The target was ABC-three component system middle component 6 from Vibrionaceae.

Target sequence: MYKLIETSENIEYSLPVIGANIITIIKSSKKRMTVYELLNKISKNHPSYGENRVMQSLVFLYAINAIDLKEPYIEVSDDN

Starting antibody Fv, numbered sequentially along each chain: VH: QITLKESGPTLVKPTQTLTLTCTVSGFTIILLIFHWIRQPPGKALEWLGVIWRKGKTDYNAAFMSRLTITKDNSKNQVVLTMNNMDPVDTATYYCARDPYGLIVMDYWGQGTLVTVSS VL: DIQMTQSPSSLSASVGDRVTITCKASQDISNKLAWYQQKPGKAPKLLIYDATTLQTGVPDRFSGSGYGTDFTFTISSLQPEDIATYFCQQAYSLPLTFGQGTKLEIK

All structures and effects on binding were computed from models of the complex, and none was measured.

The first round combined heavy T28P/R53F/K54D, and predicted affinity was lower than for the starting design, which remained the reference. Heavy Thr28 in CDR-H1 had rested against target Val59, while heavy Arg53 and Lys54 in CDR-H2 had formed salt bridges with target Glu71 and Asp68, respectively. The variant could not be placed reliably. Removing both positive charges and adding a negative one beside acidic residues may have hurt, as may the proline.

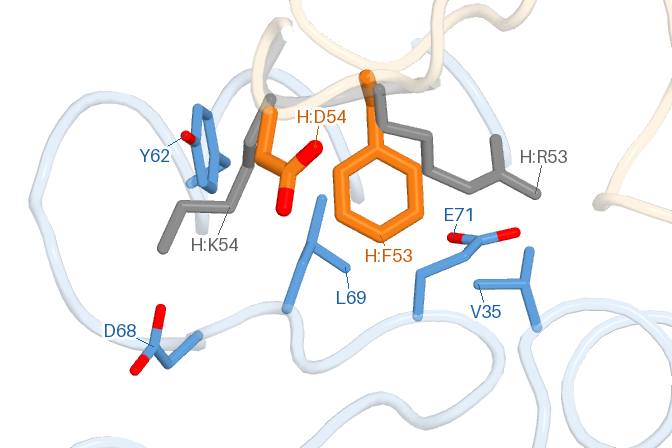
Heavy R53F/K54D is overlaid on the earlier pose near target Val35, Tyr62, Asp68, Leu69 and Glu71, with old side chains gray, new ones orange and target residues blue. Throughout, dashed lines are the polar contacts of just the one model drawn; the description keeps to bonds found in a majority of the models.

Heavy T28V was predicted to be harmless but brought no gain, so threonine stayed. Valine has a similar shape, with a methyl in place of the hydroxyl, yet it only grazed target Val59. Extra hydrophobicity here evidently did not produce closer packing.

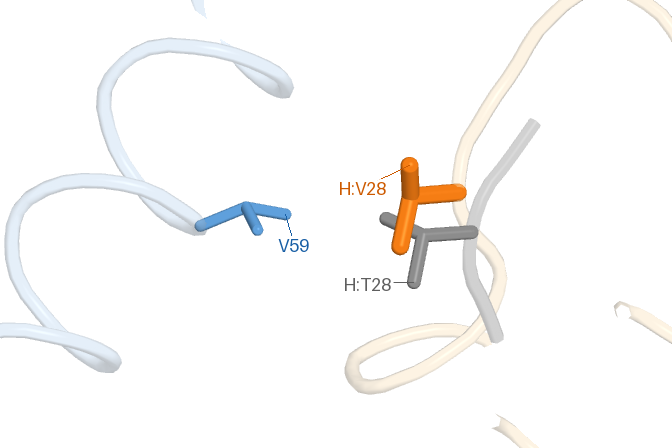
Heavy T28V is shown beside target Val59.

In CDR-H3, heavy L102H underperformed in silico. The leucine had lain against target Tyr36, and with histidine no dependable binding geometry emerged. The more polar imidazole may have been a poorer partner for that ring than an aliphatic side chain.

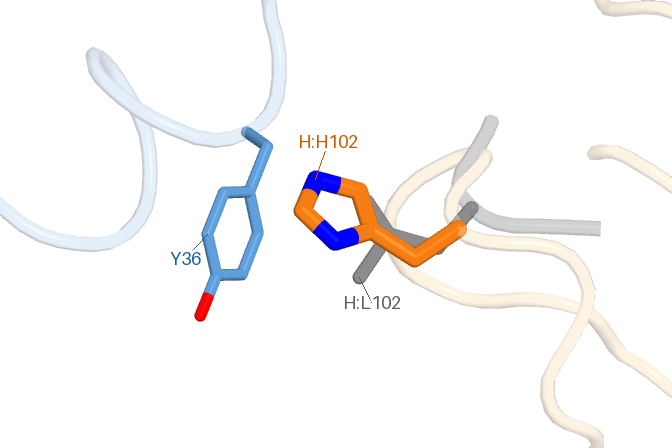
Heavy L102H is shown with target Tyr36.

Heavy Y100R left predicted affinity about the same and was not adopted. The tyrosine had contacted target Tyr36, Leu39 and Glu51, forming a hydrogen bond to the glutamate. Arginine kept the Tyr36 contact and made a salt bridge with Glu51, but gave up Leu39. Elsewhere, heavy Arg97 gained a hydrogen bond to target Asn52, and heavy Leu31 lost target Leu69. New polar interactions appeared to offset lost packing.

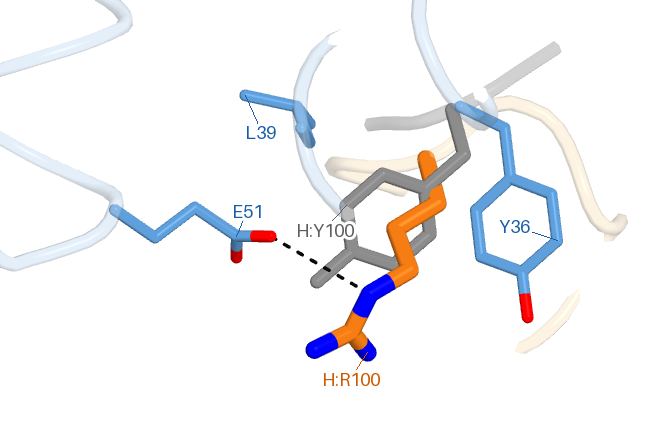
Heavy Y100R appears among target Tyr36, Leu39 and Glu51.

The fifth round introduced heavy R53M, which was predicted to be helpful and became the reference. Methionine preserved the contacts with target Val35 and Leu69, and replaced the salt bridge to target Glu71 with packing and a backbone hydrogen bond. Heavy Tyr100 also reached target Val35 and Met55, and the heavy Gly26 backbone bonded to target Asn52, although heavy Thr28 and Leu31 loosened from target Val59 and Leu69, respectively. A flexible, nonpolar side chain probably suited this largely hydrophobic patch better than a charged one.

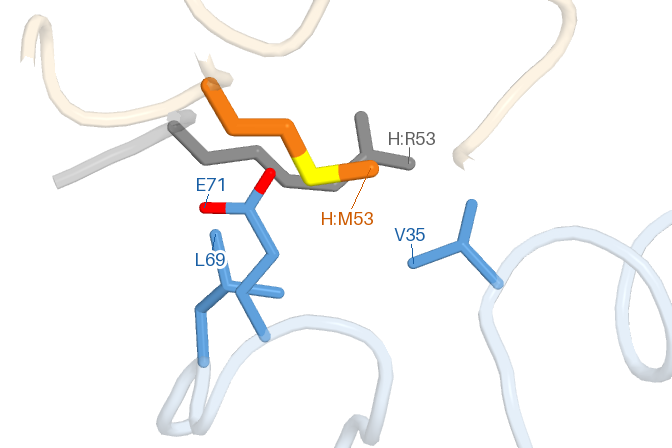
Heavy R53M is drawn with target Val35, Leu69 and Glu71.

With heavy T28P alone added to this reference, the design was expected to be a weaker binder. The threonine by now made only marginal contact with target Val59, yet the variant had no trustworthy placement. So small a contact hardly explained the result. Proline restricts the backbone and lacks an amide hydrogen, and it may have distorted CDR-H1.

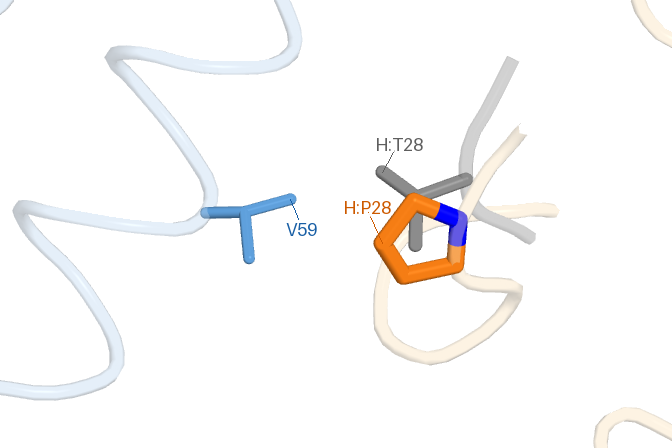
Heavy T28P is shown next to target Val59.

Heavy G26Q/F27N/L31W, all within CDR-H1, gave a much lower predicted affinity. In the reference, heavy Gly26 had bonded to target Asn52, heavy Phe27 had covered target Glu51, Asn52 and Met55, and heavy Leu31 had nestled among target Leu58, Val59 and Tyr62. The modelled complex was too uncertain to show new contacts. Lost glycine flexibility, a missing aromatic ring and added bulk were all plausible causes, and this round could not separate them.

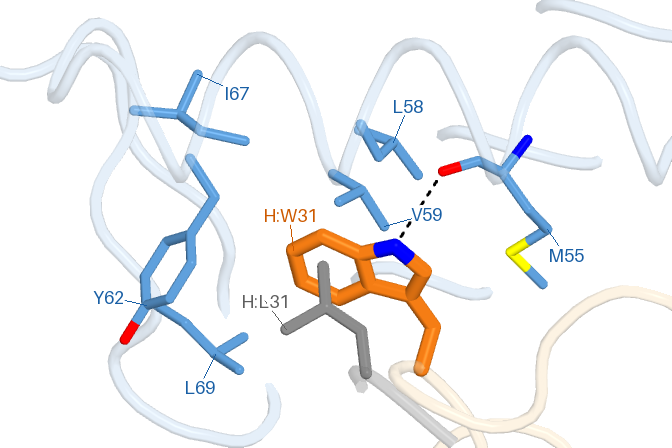
Heavy L31W is drawn among target Met55, Leu58, Val59, Tyr62, Ile67 and Leu69.

The eighth round joined heavy D58S to light Y49R/T52S. The variant outperformed the reference in silico, and all three swaps were carried forward. At light position 49, in the framework, arginine both packed against target Tyr36 and hydrogen-bonded to it, as tyrosine had. Neither heavy position 58 nor light position 52 touched the target consistently before or after, so the contacts did not explain the gain. The more positive net charge might have complemented the acidic residues of the site, but no single swap could be credited.

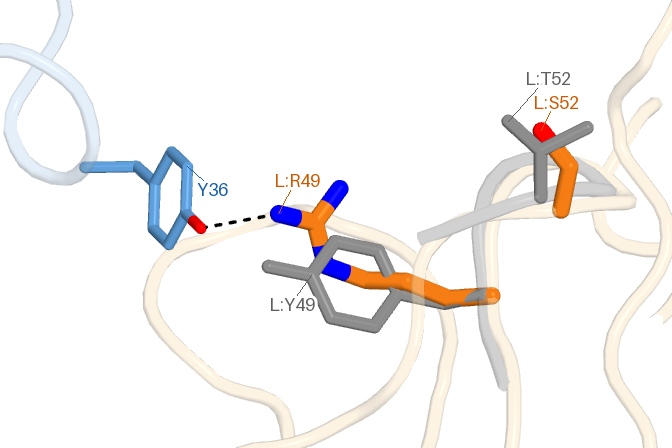
Light Y49R/T52S is shown with target Tyr36.

Heavy T28P was then tried on the new reference, where it was predicted to be very harmful. Threonine had brushed target Val59, whereas proline made no lasting contact. Heavy Gly26 lost its hydrogen bond to target Asn52, heavy Phe27 left target Glu51, and light Arg49 no longer packed against target Tyr36, while heavy Ile30 gained target Tyr62. These wider changes supported the idea that proline altered the shape or seating of the loop.

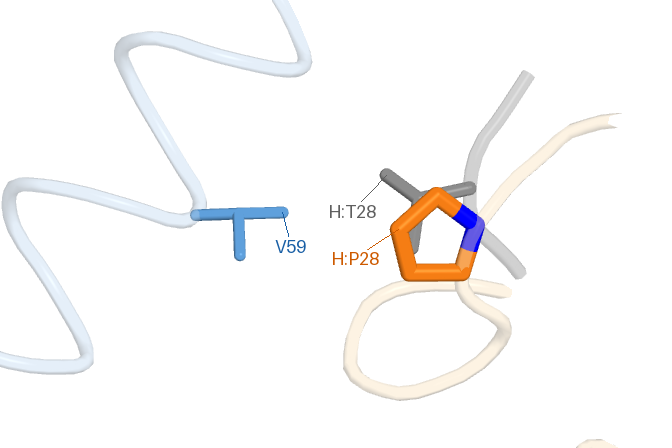
Target Val59 is drawn alongside heavy T28P.

Predicted affinity was far lower with heavy L31S/R97E. Heavy Leu31 had contacted target Val59 and Tyr62, and heavy Arg97 had formed a salt bridge with target Glu51. No reliable arrangement was found for the variant. Serine offers little nonpolar surface, and glutamate would set like charges face to face, so either swap could have been responsible.

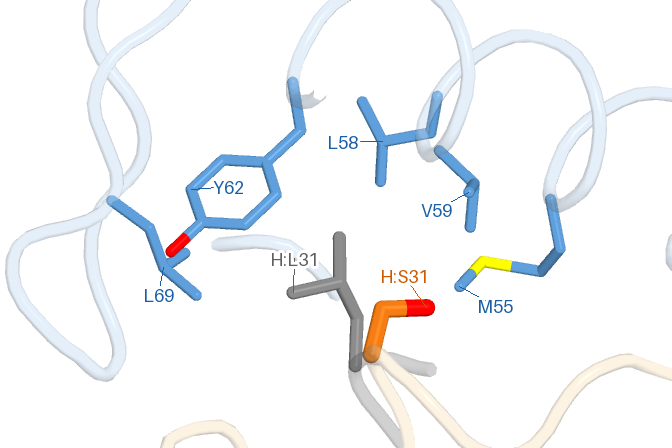
Heavy L31S is overlaid on the earlier pose among target Met55, Leu58, Val59, Tyr62 and Leu69.

The eleventh round paired heavy F27V/M53N and underperformed by a wide margin in silico. Heavy Phe27 had spanned target Glu51, Asn52 and Met55, while heavy Met53 had lain across target Val35, Leu69 and Glu71. The variant's position on the target was unresolved. Both replacements are shorter, and asparagine is also polar, so the pair probably removed useful packing from two loops at once.

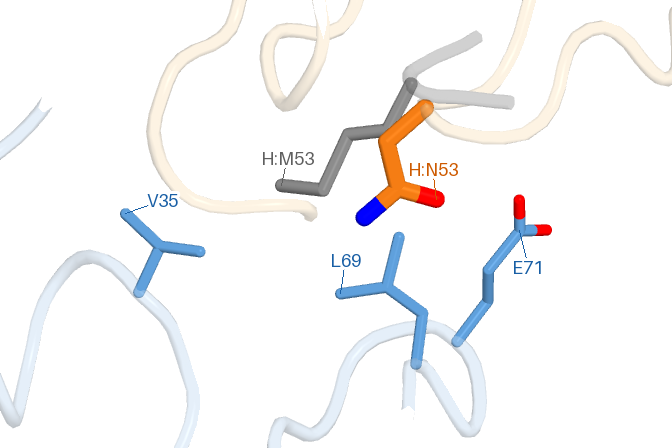
Heavy M53N appears with target Val35, Leu69 and Glu71.

Heavy P99F, in CDR-H3, yielded a design expected to be a stronger binder, and it became the reference. Proline had scarcely reached target Tyr36, whereas phenylalanine packed against it. CDR-H1 contacts shifted too: heavy Phe27 exchanged target Glu51 for Gln56 and Val59, and heavy Thr28 regained Val59. Hydrogen bonds from heavy Gly26 to target Asn52 and from heavy Lys54 to the target Leu69 backbone disappeared. The added packing, perhaps helped by release of the proline constraint, seemed to outweigh these losses.

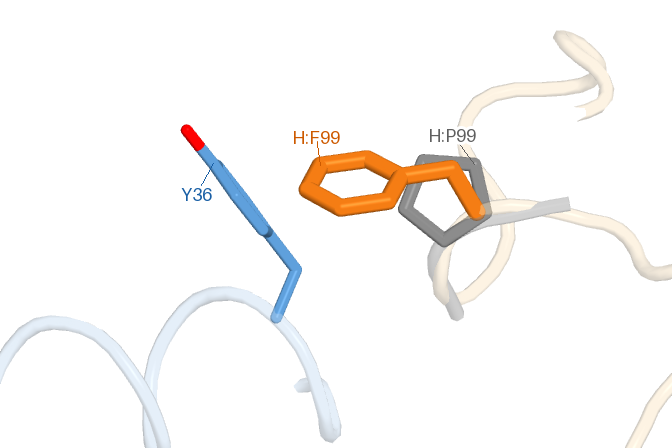
Heavy P99F is shown beside target Tyr36.

On its own, heavy L31W was predicted to be strongly harmful. Leucine had fitted among target Leu58, Val59, Tyr62 and Leu69, and tryptophan kept these neighbours while adding target Met55 and Ile67. However, heavy Phe27 lost target Gln56 and Val59, and heavy Thr28 also lost Val59. The large indole may have displaced the rest of CDR-H1, so that broader contact at one position came at the expense of the loop's overall fit.

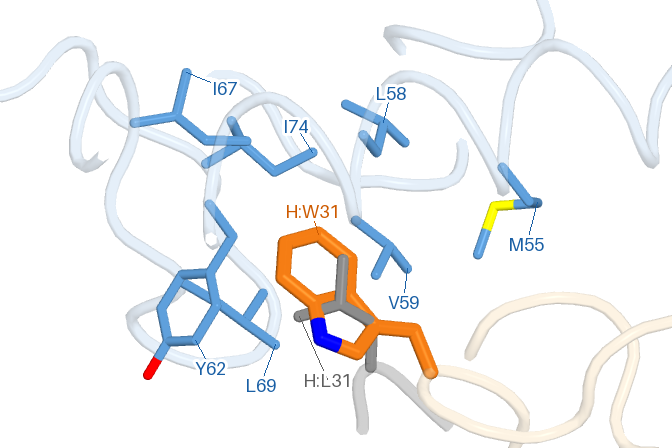
Heavy L31W is shown with target Met55, Leu58, Val59, Tyr62, Ile67, Leu69 and Ile74.

The design carrying heavy W52N/Y100V was expected to be a much weaker binder. Heavy Trp52 had only skimmed target Glu71, but heavy Tyr100 had engaged target Val35, Tyr36, Leu39, Glu51 and Met55, with a hydrogen bond to Glu51. The variant gave no credible complex. Valine could supply neither the reach nor the hydroxyl of tyrosine, although the tryptophan may also have mattered as a support for CDR-H2.

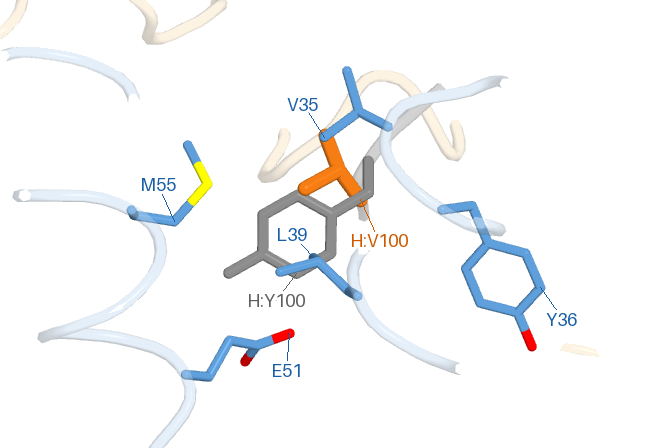
Heavy Y100V is drawn among target Val35, Tyr36, Leu39, Glu51 and Met55.

In the fifteenth round, heavy F99W lowered predicted affinity. Tryptophan lay against target Tyr36 as phenylalanine had, but light Arg49 lost its packing on that residue, and heavy Phe27 parted from target Gln56 and Val59. Taken with the earlier proline, this suggested a preferred size: enough to reach the tyrosine without disturbing other contacts.

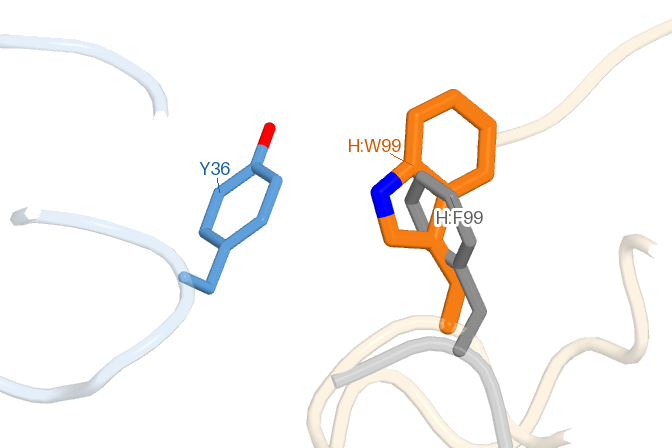
Heavy F99W appears next to target Tyr36.

The single swap heavy Y100L greatly underperformed the reference in silico. Leucine retained target Tyr36 and Leu39 but lost Val35, Met55 and Glu51, including the hydrogen bond. Since arginine had been tolerated on the starting design, the position seemed to need a long side chain able to make a polar interaction with target Glu51, which hydrophobicity alone could not replace.

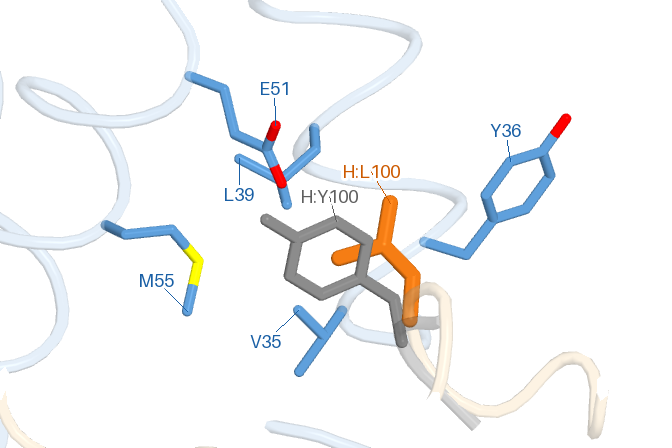
Heavy Y100L is shown with target Val35, Tyr36, Leu39, Glu51 and Met55.

With heavy K54G/M105F, predicted affinity was higher, and both swaps were kept. Heavy Lys54 had leaned on target Leu69, whereas glycine made a backbone hydrogen bond to target Glu71. Its conformational freedom may have let CDR-H2 approach more favorably. Heavy position 105 had no consistent target contact as either residue, though phenylalanine could have supported CDR-H3 from within. The two contributions were not separated.

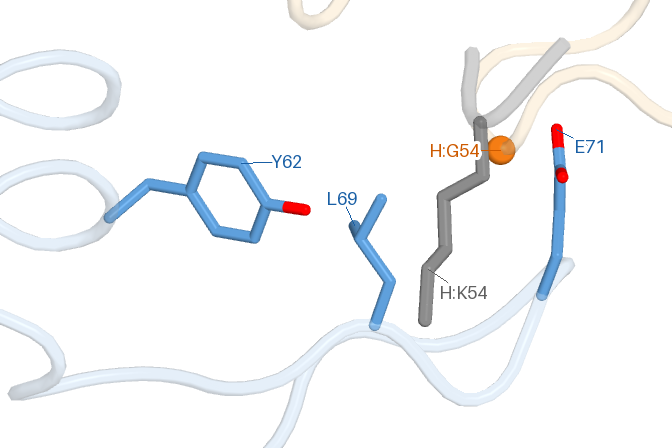
Heavy K54G is drawn near target Tyr62, Leu69 and Glu71.

This design, carrying heavy R53M/K54G/D58S/P99F/M105F and light Y49R/T52S, was the best overall. Its interface was modelled with confidence, and it was expected to be a far stronger binder than the starting antibody.

Final sequence: VH: QITLKESGPTLVKPTQTLTLTCTVSGFTIILLIFHWIRQPPGKALEWLGVIWMGGKTSYNAAFMSRLTITKDNSKNQVVLTMNNMDPVDTATYYCARDFYGLIVFDYWGQGTLVTVSS VL: DIQMTQSPSSLSASVGDRVTITCKASQDISNKLAWYQQKPGKAPKLLIRDASTLQTGVPDRFSGSGYGTDFTFTISSLQPEDIATYFCQQAYSLPLTFGQGTKLEIK

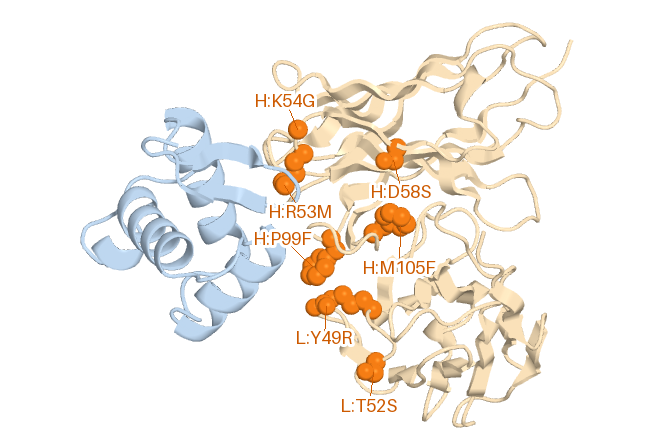
The whole final complex is shown with the target pale blue, the binder pale orange and side chains that differ from the start as orange spheres.

The predictions favored a binder that covered this mostly helical site with well-sized nonpolar side chains and met its glutamates with polar groups. In CDR-H3, heavy Tyr100 combined broad packing with a hydrogen bond to target Glu51, which also paired with heavy Arg97. Target Tyr36 was best served by heavy Phe99 and Leu102, with a hydrogen bond from light Arg49. In CDR-H1, heavy Phe27, Thr28, Ile30 and Leu31 covered the target helix from Met55 to Tyr62, with a medium-sized aliphatic residue preferred to tryptophan at position 31. In CDR-H2, the models favored nonpolar heavy Met53 against target Val35 and Leu69, and backbone hydrogen bonds from it and heavy Gly54 to target Glu71 took the place of the original salt bridges.

The predictions argued against proline at heavy position 28, tryptophan at heavy 31 or 99, a shorter aliphatic residue at heavy 100 and histidine at heavy 102. Shrinking heavy Phe27, placing small polar residues at heavy 31 or 53, and making heavy 54 or 97 acidic were also disfavored, though these swaps were seen only in combination with others.